# Interface mutations in a minibinder against a Blautia transcriptional regulatory protein

A tryptophan, next to a lysine and one helical turn from a tyrosine, marks the binding site on the target, a transcriptional regulatory protein from Blautia. The starting design was a 68-residue minibinder that met this surface with an N-terminal loop and two helices.

Target sequence: MIKKVLDGKFSSSISFWNENRIYKSGGGIHMKYVFPEYKENVVLGNGKLQLNPMSYQVIYEGKEIDLTPREFEVLYLLALKPNWVMPKTNIYHSVWGIHYHDNQIPYRTVEYVIWKIRKKMGYDIIETLVNVGYRLKKL

Starting binder sequence: EPFPGLNFSDRDLASQLKLFQDILAALRAMHAAETSSERRAVLQSQIADQEHEVSEVKDVIVKYKAAR

All structures and outcomes described here were computed from models of the interface, and none was measured. Each candidate was made from, and compared with, the best design so far, called the parent.

## E56K

E56K, in binder helix 2, weakened predicted binding. The glutamate had formed salt bridges with target K116 and K120, despite lying near target E71, and the candidate could not be placed reliably. Putting a positive charge beside two lysines probably turned attraction into repulsion.

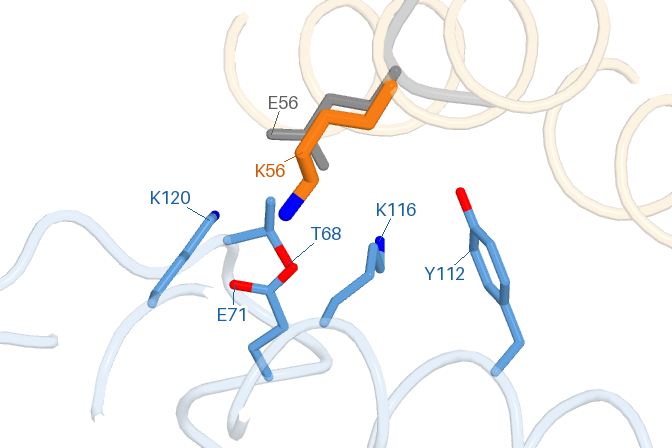
E56K near target E71, K116 and K120, with the old side chain in gray, the new one in orange and target residues in blue. Each close-up shows one of several predicted models, with close polar atoms joined by dashes; some don't hold up in repeat predictions, and the text doesn't count them.

## N7V

Predicted affinity fell sharply with N7V, in the binder's loop. N7 had made a backbone hydrogen bond to target R108, and the mutant had no dependable binding mode. Valine retains the backbone groups, but its branched side chain may disfavor the loop shape that presents them.

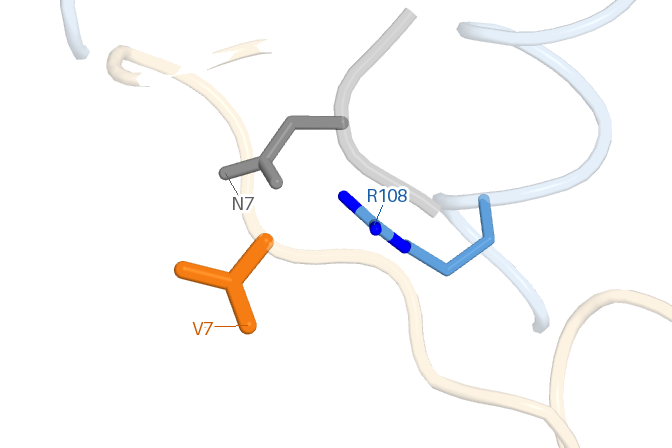
N7V beside target R108.

## V57F

V57F, in helix 2, strengthened predicted binding and was carried forward. Both side chains lay against target Y112, where a ring probably offered a broader contact surface. Binder Q16 also gained a hydrogen bond to the backbone of target T109. In exchange, binder F8 and E53 lost contact with target E111 and T68, respectively, and binder E56 lost its salt bridge to target K120.

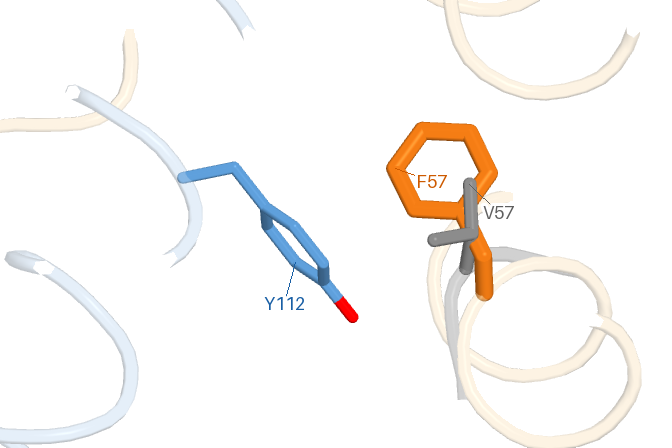
V57F beside target Y112.

## M30Q

M30Q, in helix 1, left predicted affinity about the same, and the parent was retained. Glutamine touched target M31 as methionine had, suggesting that a polar side chain of similar length could serve here.

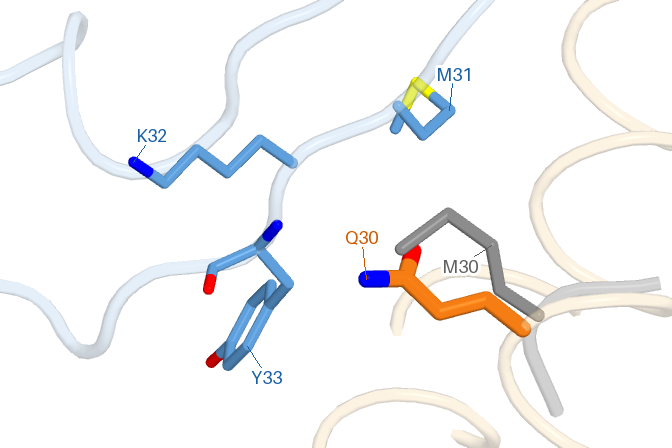
M30Q with target M31, K32 and Y33.

## I23W

Predicted affinity rose with I23W, in helix 1, and this candidate became the parent. Isoleucine had rested on target I22, whereas tryptophan reached target Y92, W96 and T109 as the binder shifted. The large indole probably filled this aromatic region better than a small aliphatic group could.

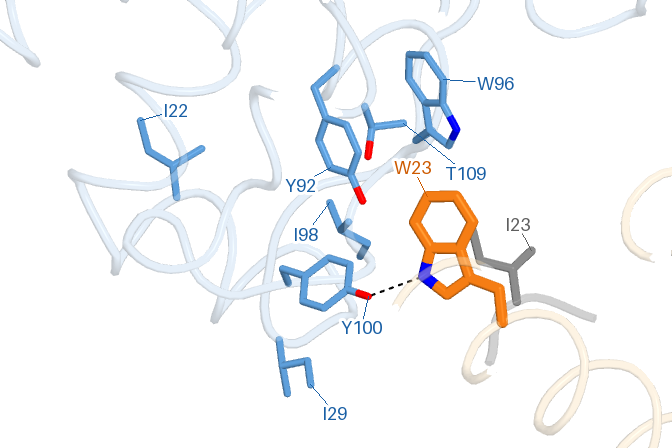
I23W with target I22, Y92, W96 and T109.

## E56W

E56W was expected to hurt binding severely. It removed the helix 2 salt bridge to target K116, and no credible complex emerged. Relief from the like charge of target E71 apparently did not repay that loss.

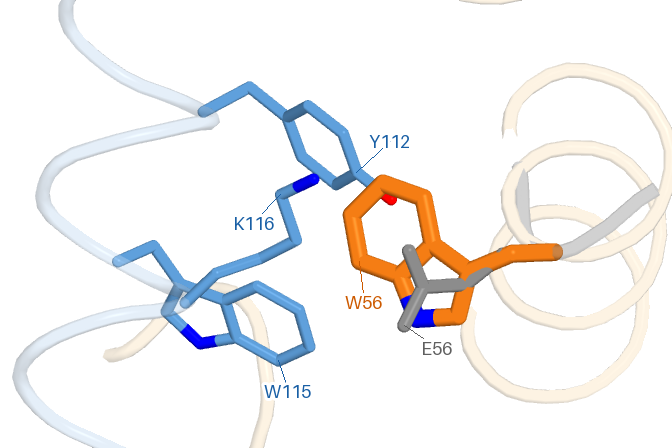
E56W with target Y112, W115 and K116.

## E56H

With E56H, predicted binding was far weaker. Glutamate's pairing with target K116 was gone, and the binder's placement became uncertain. Histidine can form hydrogen bonds but is mostly neutral, so it was probably a poor substitute for a carboxylate.

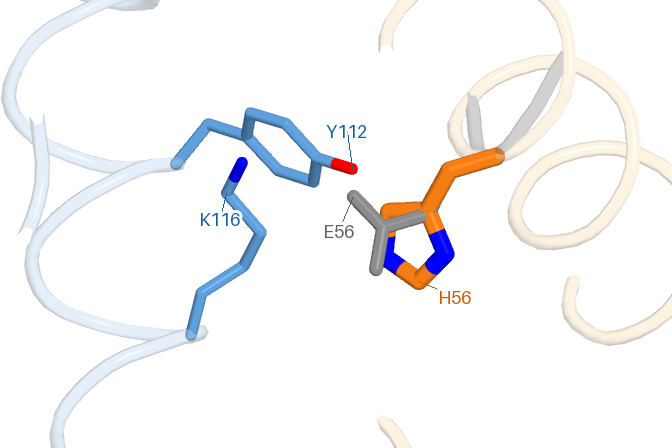
E56H with target Y112 and K116.

## E56F

E56F greatly lowered predicted affinity. Phenylalanine could not form the salt bridge to target K116, and again no reliable arrangement was found. The four replacements together pointed to a need for negative charge at binder position 56, although the contacts did not explain why lysine cost the least.

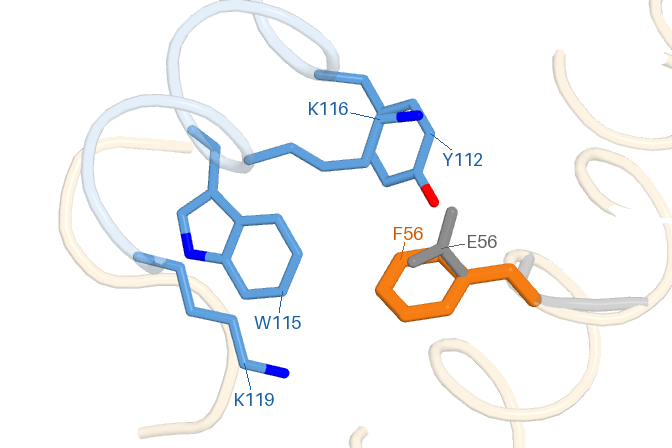
E56F with target Y112, W115, K116 and K119.

## F8N

The loop mutation F8N made predicted binding much weaker. The parent's ring had lain against target R108, while the candidate had no well-defined position. A small amide probably could not replace the broad, flat surface that phenylalanine offers an arginine.

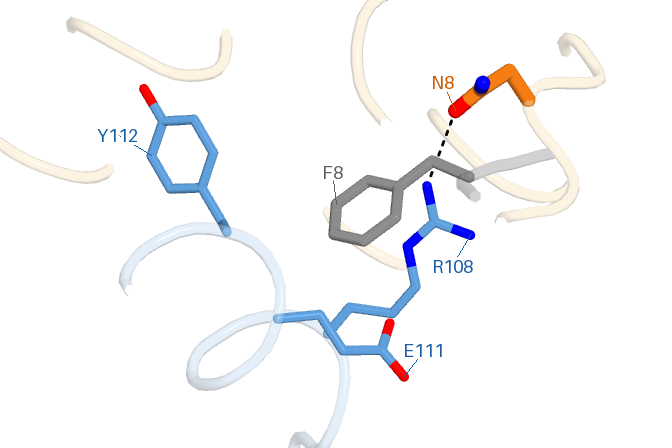
F8N with target R108, E111 and Y112.

## Q16Y

Q16Y, in helix 1, caused a steep fall in predicted affinity. Glutamine had fitted against target T109 and hydrogen-bonded to both its side chain and its backbone. The tyrosine candidate gave no trustworthy complex, possibly because a rigid ring was too bulky for this space.

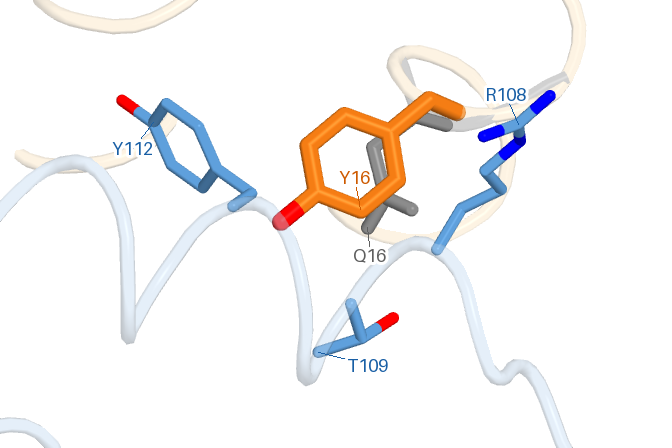
Q16Y with target R108, T109 and Y112.

## Q16I

Q16I made predicted binding much stronger and was carried forward. Isoleucine gave up the hydrogen bonds to target T109 but packed against both R108 and T109. The binder shifted, and its L19 gained contacts with target W96, I98 and T109. Binder E56 moved away from the like charge of target E71, while binder L6 and W23 lost contact with target Y112 and T109, respectively.

Since tyrosine and isoleucine both removed the amide, shape probably mattered more than hydrogen bonding. A compact hydrophobic residue may have let helix 1 settle more favorably.

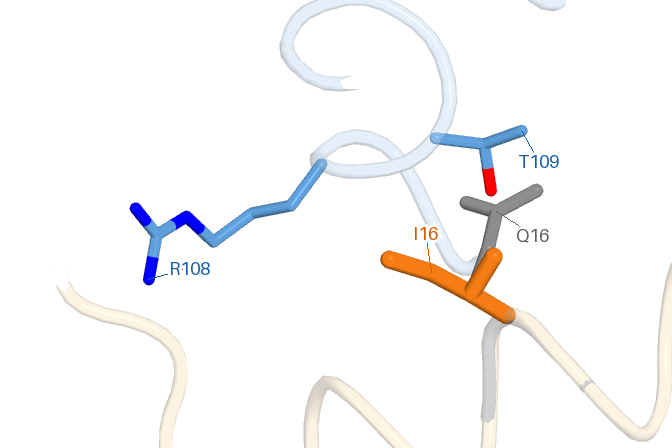
Q16I with target R108 and T109.

## L19F

Predicted affinity dropped steeply with L19F, in helix 1. Phenylalanine touched the same target residues as leucine (Y92, W96, I98, Y100, P106 and T109), but the binder moved. Hydrogen bonds from binder N7 to target R108 and from binder D22 to target Y100 were lost, as was the contact of binder I16 with target T109.

Binder P4 gained a backbone hydrogen bond to target W115, and binder W23 and A26 reached target I22, evidently without compensating. The ring seemed to fit only by displacing its neighbors.

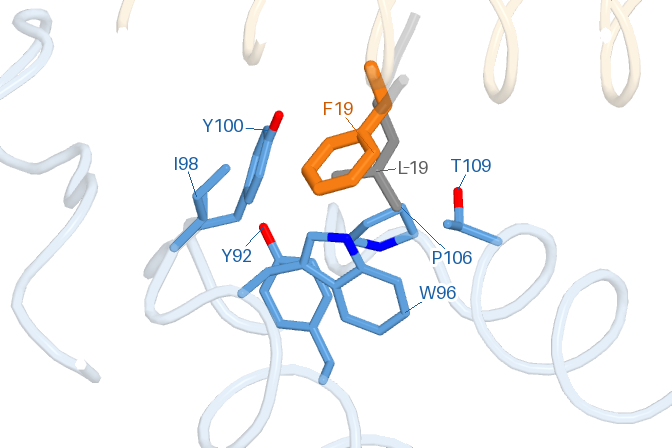
L19F among target Y92, W96, I98, Y100, P106 and T109.

## V60F

V60F, in helix 2, was expected to help binding and became part of the parent. Valine had only grazed target Y112, whereas phenylalanine packed against both Y112 and W115, probably filling a gap beside these rings. Binder P4, F8 and K18 also gained contacts with target Y123, E111 and Y100, respectively.

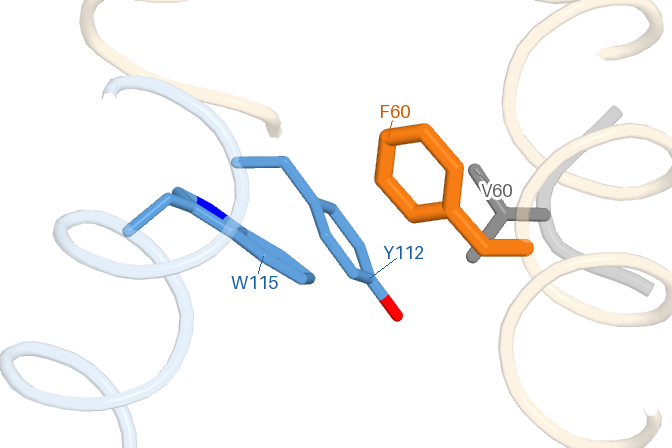
V60F with target Y112 and W115.

## M30Q

On this parent, M30Q made no appreciable difference to predicted binding and was not kept. Methionine had touched target M31, but glutamine found no consistent partner. Binder K18, R39 and D49 also lost their respective contacts with target Y100, F35 and P69, suggesting that these interactions contributed little.

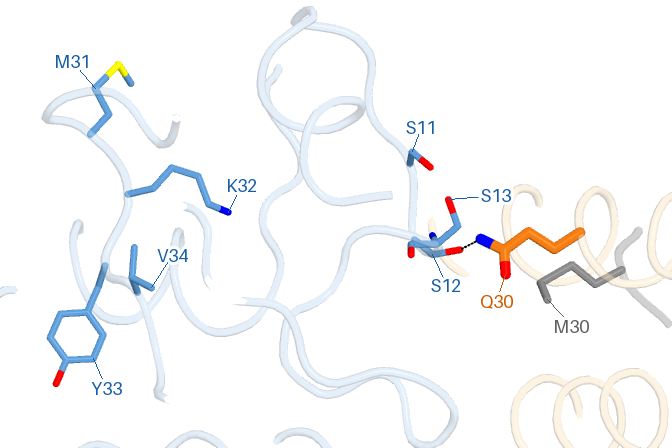
M30Q with target M31, K32, Y33 and V34.

## L19Y

Predicted binding was weaker with L19Y. Leucine had sat among target W96, I98, Y100, P106 and T109. Tyrosine kept only P106 of these, adding contact with target H99 and a hydrogen bond to target D102. As the binder shifted, its K18 and D22 lost their interactions with target Y100, and its W23 left target R70. The new hydrogen bond apparently did not offset a poorer fit.

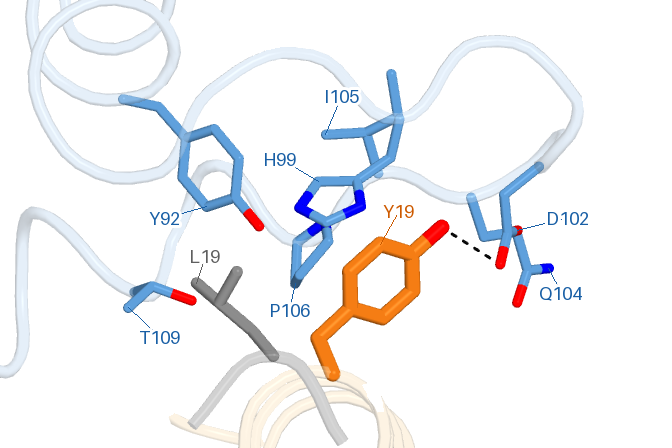
L19Y with target H99, D102, P106 and T109.

## L19Q

L19Q lowered predicted affinity. Glutamine exchanged leucine's largely hydrophobic surroundings for packing and hydrogen bonds with target Y92 and T109. The binder moved, breaking the links from its N7 to target R108 and from its K18 and D22 to target Y100. All three replacements suggested that leucine's shape and nonpolar character suited this pocket, though the contacts left unclear why phenylalanine fared worst.

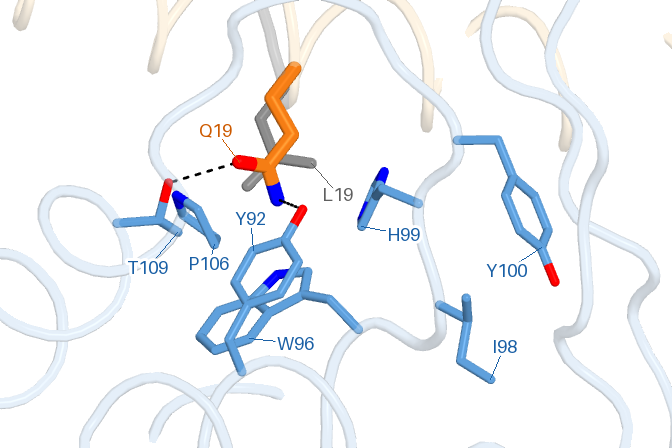
L19Q with target Y92, W96, Y100 and T109.

## The resulting design

The best design was V57F/I23W/Q16I/V60F. Its predicted binding was far stronger than that of the starting design, and its interface was modelled with confidence.

Final binder sequence: EPFPGLNFSDRDLASILKLFQDWLAALRAMHAAETSSERRAVLQSQIADQEHEVSEFKDFIVKYKAAR

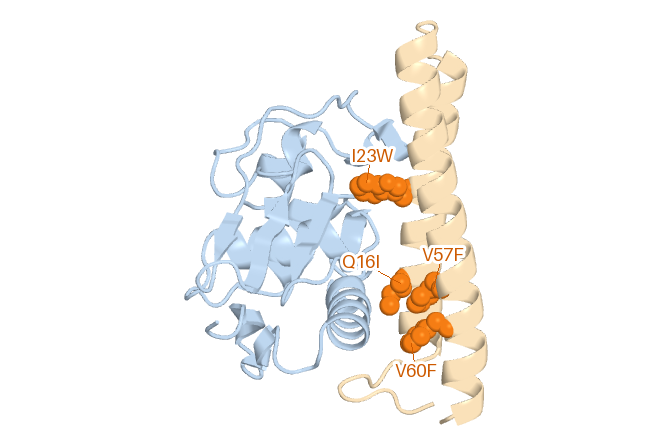
The final complex, with the target in pale blue, the binder in pale orange and the V57F/I23W/Q16I/V60F side chains as orange spheres.

## What the target wants from a binder

The predictions favored hydrophobic side chains sized to two target patches. On binder helix 1, they favored compact I16 against target R108 and T109, leucine at position 19 in the pocket around target W96, I98 and Y100, and a large aromatic at position 23, where tryptophan finally touched target R21, M31, R70, W96 and I98. On helix 2, they preferred phenylalanine to valine at position 57, against target Y112, and at position 60, against target Y112 and W115.

They also favored keeping binder E56 opposite target K116, and binder N7 and F8 against target R108, while position 30 tolerated glutamine. The changes to avoid, by these predictions, were removing the negative charge at 56, placing valine at 7, asparagine at 8 or tyrosine at 16, and putting an aromatic or polar residue at 19, even one that made new hydrogen bonds.